The binder covered a surface of its target, an excisionase family protein from Enterobacterales, made up of a helical patch and a neighboring loop. The patch presented lysine and arginine side chains alongside a phenylalanine, a glutamate and a glutamine, and the loop carried another lysine.

Target sequence: MVDLTVVDLPSMIQLQANEWVTKAILSSITGFSFEKIRSYRQRGWRQGKEWLLVSPTGTPSKTSEALYNVTAINLWFANQATKQPAV

Starting minibinder, 94 residues: SNYGYKPLILTDKQTDEILKDAEKELIRYQRAGRFYSRMTVYVTYKGERYEVYIRYDKKQDSFSLRIINEKGEVVEIDNYDFDNVDYSKTKENQ

Backbone model:
Amino acid sequence: MVDLTVVDLPSMIQLQANEWVTKAILSSITGFSFEKIRSYRQRGWRQGKEWLLVSPTGTPSKTSEALYNVTAINLWFANQATKQPAV
Amino acid sequence: SNYGYKPLILTDKQTDEILKDAEKELIRYQRAGRFYSRMTVYVTYKGERYEVYIRYDKKQDSFSLRIINEKGEVVEIDNYDFDNVDYSKTKENQ
């Protein structure tokens, strides 16, 4: 039963994360709530690096959708490794 | 529009400037303890008054906005993120 075997192995499906993802996908990847994502965006992450606005016209405005760079966000967190409180 | 409203046509620049001023009003309300999940603020932009109806969507942690000019023309914006507003301090309308 070849078709049943393929259906029965969903753990063999690898999800490829896009480098630029929506807020909902970032939340799924990180486990962060939308409120936590907003807190990092407002206080730490840099527009044009960790996140940016996009428009089908190629010229985004403040009302355009935000996309988030998973690689840049991971690097932003990794930079905190040298800033840990004293042991 | 089929909802009985005439559409308000704003450029991206006009929209950004109106909403930047609306954010300043929201920050004042937040500092005064009057930051509710449904609010109306008024903005004067280049001599014209705009009513900005603002509703917080807790599930999306973002805002739905309706901008209305003096002629009653309307534009709606969904999933808007203000730059400097702490949404965690919103109160439910009574």

The target's helical patch comprised K23, F34, E35, R38, R41 and Q42, and its loop included S61, K62 and T63. All structures and effects here came from comparing computer predictions, with nothing measured. Every mutation was in the binder, and each mutant was compared with the template, meaning the best design up to that point.

## Mutant 1: D16E and D61V

The binder bearing D16E and D61V was predicted to engage the target less tightly than the starting template. D16, in the binder's first helix, had hydrogen bonded to the backbone of target K62. D61, in its third strand, had rested against target F34 and E35 and formed a salt bridge with R38, which valine cannot do. The mutant had no reliable pose, and either change could have been responsible.

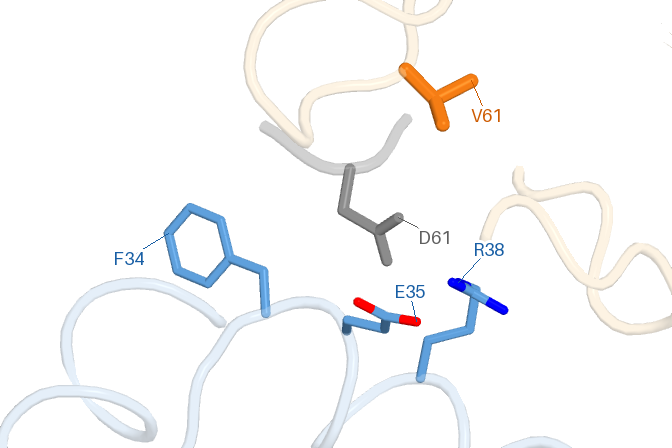
D61V laid onto the template's pose, with the old side chain gray, the new one orange, and target F34, E35 and R38 blue. The close-ups each come from a single predicted structure, whose polar contacts are dashed; a bond that most other predictions lack is treated as absent in the text.

## Mutant 2: Q60D and N79D

With Q60D and N79D introduced, the predicted affinity fell. Binder loop residue Q60 had hydrogen bonded to target K23 through its backbone, while N79, in the fourth strand, had no regular partner. The new complex could not be placed confidently, but extra negative charge was evidently not enough on this basic surface.

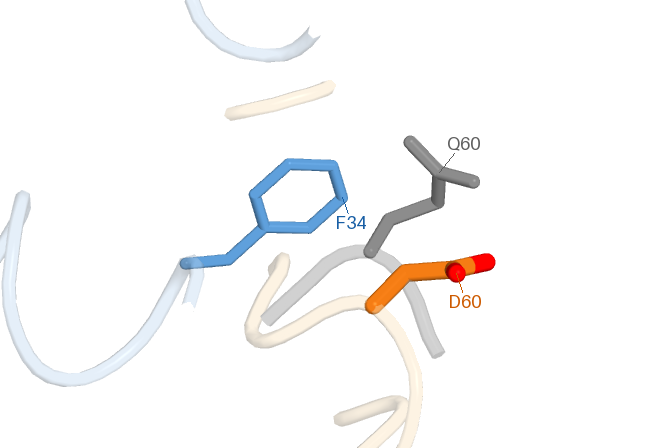
Q60D with target F34.

## Mutant 3: D16Y and D81E

When D16Y and D81E were introduced, the computed verdict for binding was impairment. Tyrosine replaced the small acid beside target K62, and glutamate lengthened a binder loop acid that had paired with target R41. No dependable pose emerged, and this mutant alone could not separate the effects.

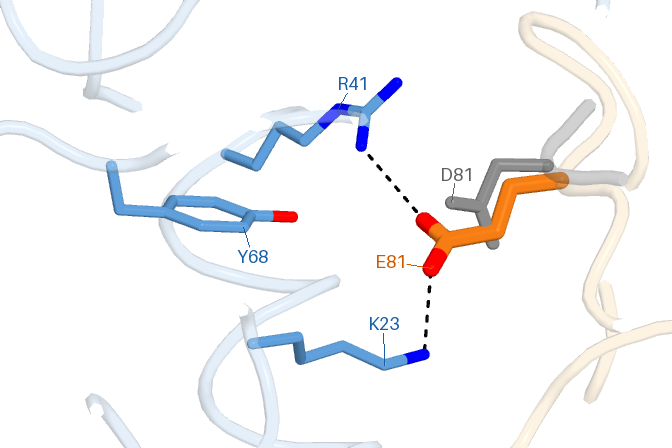
D81E with target K23, R41 and Y68.

## Mutant 4: Y80W and D81Q

Relative to the template, Y80W and D81Q made the modelled interaction weaker. Y80, in the binder's fourth strand, had lain against target K62 and T63. Tryptophan added bulk there, while glutamine removed the charge that had paired with target R41. Either could have hurt, though the new geometry was uncertain.

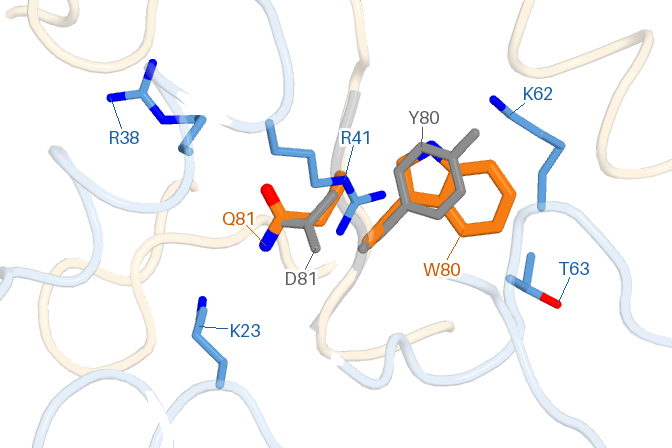
Y80W and D81Q laid onto the template's pose, with target K23, R38, R41, K62 and T63.

## Mutant 5: K59V and Y87F

Computationally, the binder carrying K59V and Y87F bound unfavorably compared with the template. Both were binder loop positions: K59 had grazed target F34, and Y87 had leaned on target R38. Without a trustworthy pose, losing the tyrosine hydroxyl and adding a branched valine both remained possible causes.

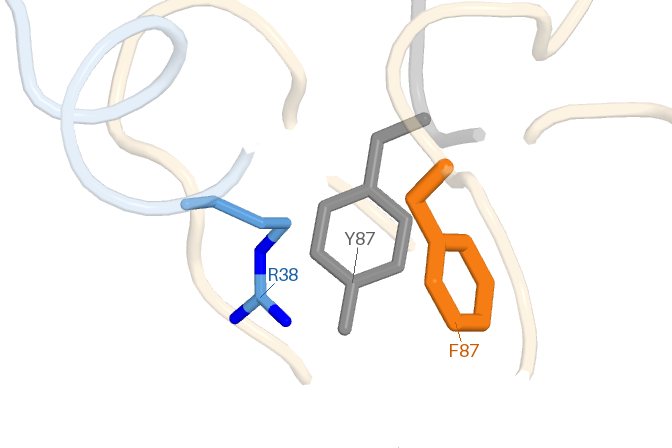
Y87F with target R38.

## Mutant 6: Y80H

The binder bearing Y80H was expected to hold the target less tightly than the template did. Its placement was unresolved, but histidine's smaller, more polar ring probably replaced tyrosine poorly against target K62 and T63.

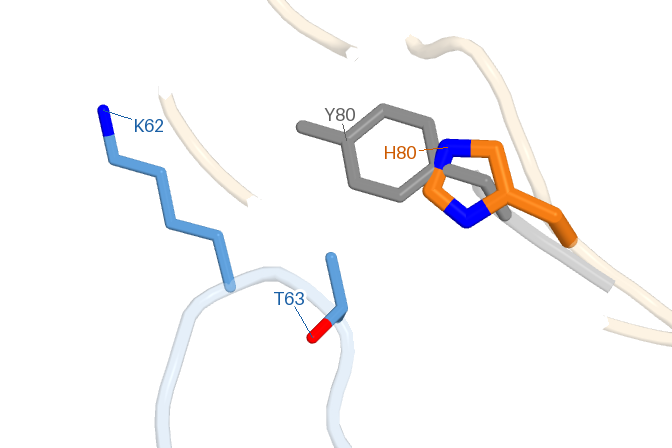
Y80H with target K62 and T63.

## Mutant 7: D83R

With D83R introduced, the computed affinity dropped. Binder loop residue D83 had made a salt bridge with target K62 and a backbone hydrogen bond to target Q42. Arginine plausibly turned attraction into repulsion, although there was no reliable structure to confirm it.

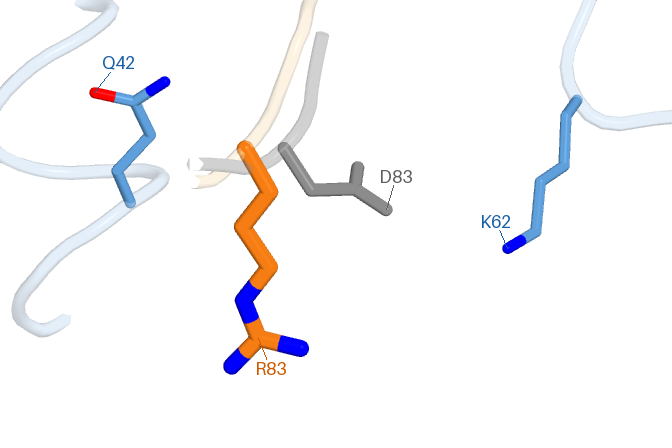
D83R with target Q42 and K62.

## Mutant 8: D16Y

For D16Y alone, the prediction was impaired binding. No clear pose was found, but a bulky ring probably could not reproduce aspartate's hydrogen bond to the backbone of target K62. This mutation could therefore have accounted for the loss in mutant 3.

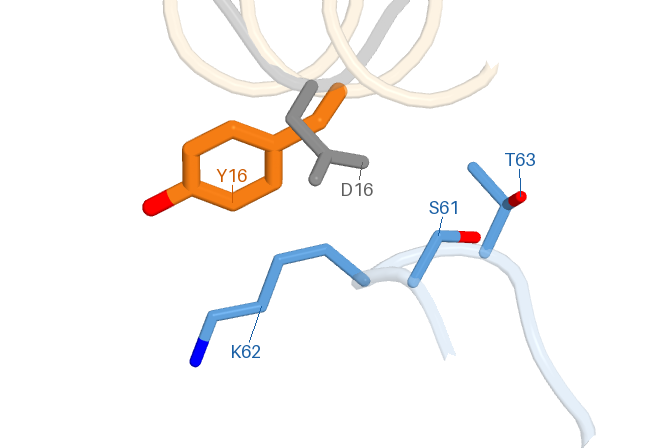
D16Y with target S61, K62 and T63.

## Mutant 9: D81E

Relative to the template, D81E alone made the predicted interaction stronger. Aspartate had paired only with target R41, whereas glutamate formed salt bridges with both K23 and R41. The extra methylene apparently supplied the reach, a benefit that D16Y had masked in mutant 3. This mutant became the template.

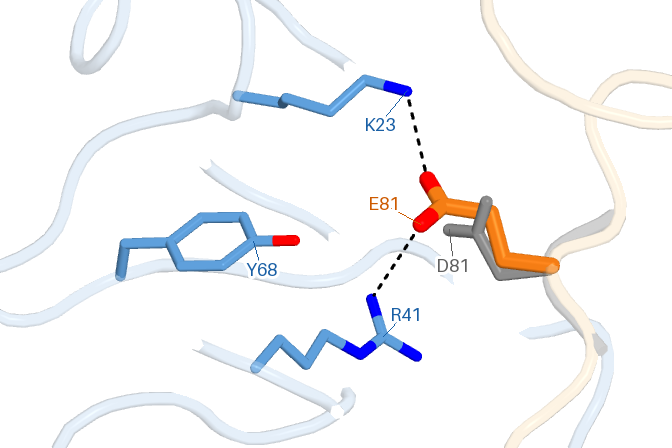
D81E with target K23, R41 and Y68.

## Mutant 10: D16P and E81D

Computationally, the binder carrying D16P and E81D bound far less favorably than the new template. E81D undid the preceding gain. Proline removed the side chain that had bonded to the backbone of target K62 and may also have distorted the binder's helix, though the pose was too uncertain to tell.

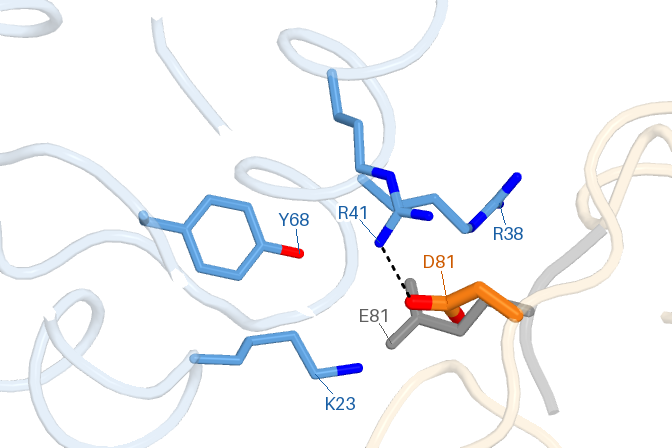
E81D with target K23, R38, R41 and Y68.

## Mutant 11: I27K and Q60K

The binder bearing I27K and Q60K was predicted to engage the target much less tightly than the template. I27, in the binder's first helix, had made no consistent contact, while the Q60 backbone had bonded to target K23. Added lysines may have been repelled by the basic surface, but no convincing pose supported a specific explanation.

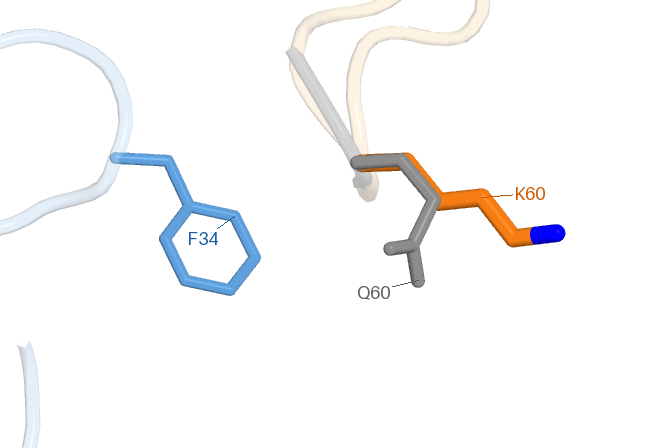
Q60K laid onto the template's pose, with target F34.

## Mutant 12: K20D and D78E

With K20D and D78E introduced, the modelled affinity rose. K20, in the binder's first helix, had only brushed target K62, whereas aspartate settled against it and formed a salt bridge. Position 78, in the fourth strand, had no stable contact before or after. The charge reversal was thus the likelier cause, though it was not tested alone. Both mutations joined the template.

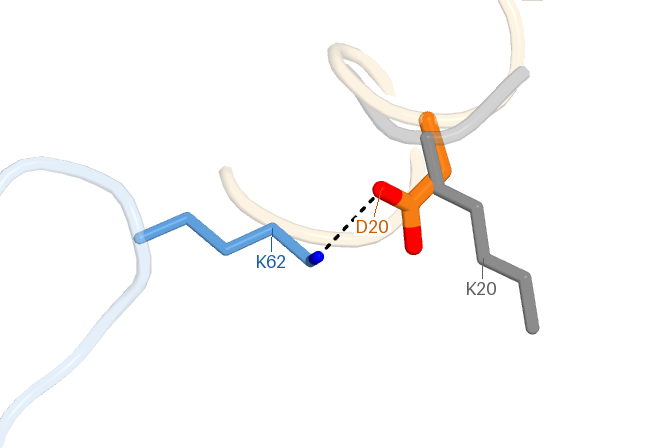
K20D with target K62.

## Mutant 13: D61E and N84D

When D61E and N84D were introduced, the computed verdict was severe impairment. Binder D61 had paired with target R38 while sitting close to the like-charged E35, and binder loop residue N84 had skimmed target Q42. A longer acid may have fitted poorly between R38 and E35, but the pose was unreliable and N84D could have contributed.

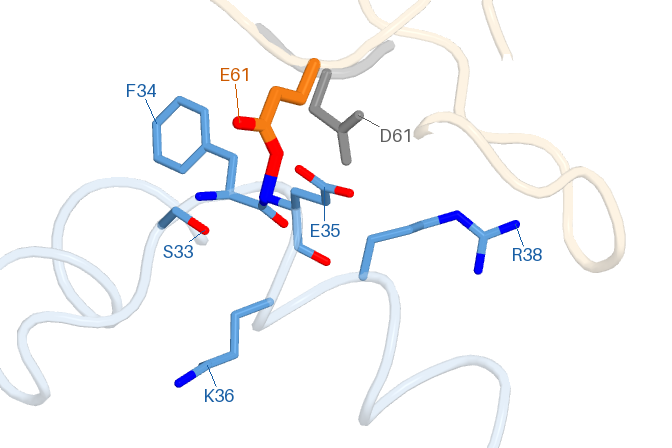
D61E with target S33, F34, E35, K36 and R38.

## Mutant 14: Y53R

Relative to the template, Y53R made the predicted interaction weaker. Neither side chain at this site in the binder's second strand consistently touched the target, so contacts did not explain the loss. Added positive charge or a disturbed fold might have mattered.

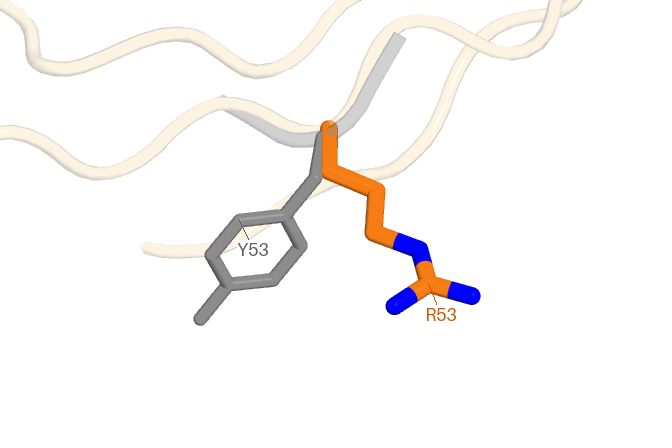
Y53R, with no target residue close enough to draw.

## Mutant 15: Q60D and I77S

Computationally, the binder carrying Q60D and I77S bound much less favorably than the template. I77, in the binder's fourth strand, had rested on target T63, and serine offered far less nonpolar surface. As in mutant 2, Q60D came with another mutation and no settled pose, leaving its own share unknown.

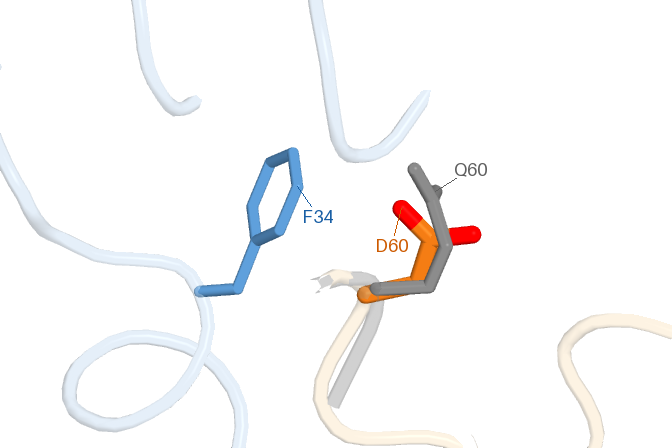
Q60D with target F34.

## Mutant 16: T15H and D20E

The binder bearing T15H and D20E was expected to engage the target far less tightly than the template. In the binder's first helix, H15 lost threonine's light contact with target T63, and E20 still touched target K62 but lost the salt bridge. Glutamate may have been too long to align its charge, although the histidine could also have been costly.

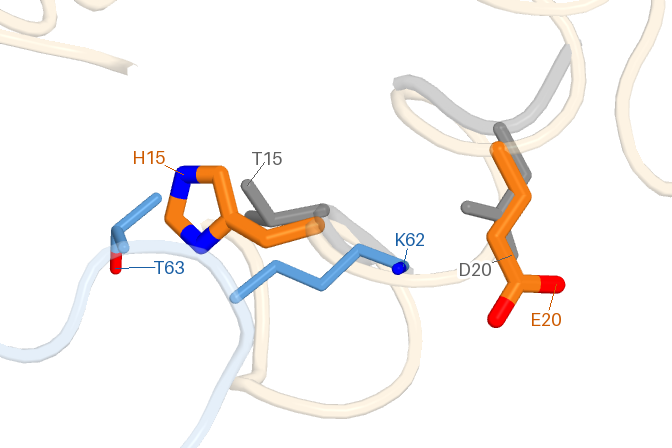
T15H and D20E with target K62 and T63.

## Mutant 17: L26V and T90I

With L26V and T90I introduced, the predicted affinity rose. Neither binder site, 26 in the first helix or 90 in a loop, made a lasting target contact before or after. Elsewhere, binder Y80 lost its contact with target T63. The contacts did not explain the gain, and both mutations were kept.

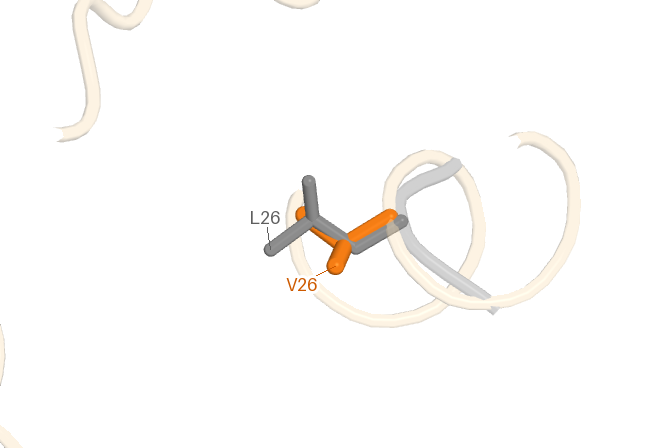
L26V, with no target residue close enough to draw.

## The resulting design and what the predictions favored

The best design overall was mutant 17, which carried K20D, L26V, D78E, D81E and T90I. It ranked far above the start in predicted binding, with a confidently modelled interface.

Final sequence: SNYGYKPLILTDKQTDEILDDAEKEVIRYQRAGRFYSRMTVYVTYKGERYEVYIRYDKKQDSFSLRIINEKGEVVEIENYEFDNVDYSKIKENQ

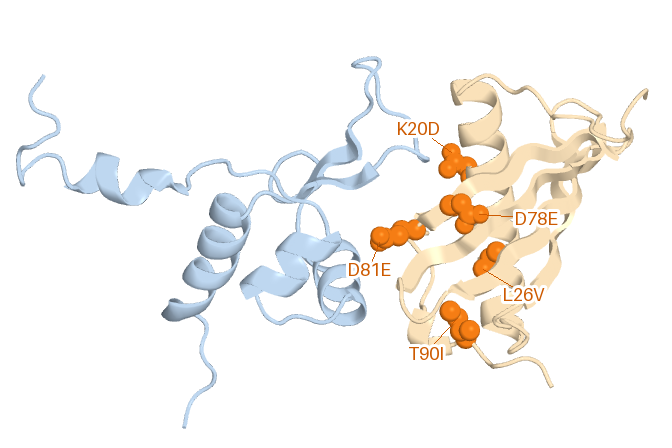
The whole final complex, with the target pale blue, the binder pale orange, and side chains that differ from the start as orange spheres.

The predictions favored acids whose length suited their site. Glutamate at binder position 81 reached target K23 and R41. Aspartate was the preferred choice at 16, against the backbone of target K62, and apparently at 20 and 61, paired with target K62 and R38 respectively, though those two sites were changed only in double mutants. Binder D83 ended up paired with target R41.

Around these charges, binder D12 lay against target S61, I77 against T63, Y80 against K62 and Y87 against R38, suggesting that a nonpolar side chain at 77 and both tyrosines were worth keeping. The binder's backbone bonded to target K23 at position 60, and to Q42 at 82, 83 and 85.

The predictions most clearly disfavored tyrosine at binder position 16, histidine at 80, and arginine at 53 or 83. Paired mutations also argued against proline at 16, replacing Q60, shrinking I77, lengthening D20 or D61, and adding acids without a well-placed basic partner.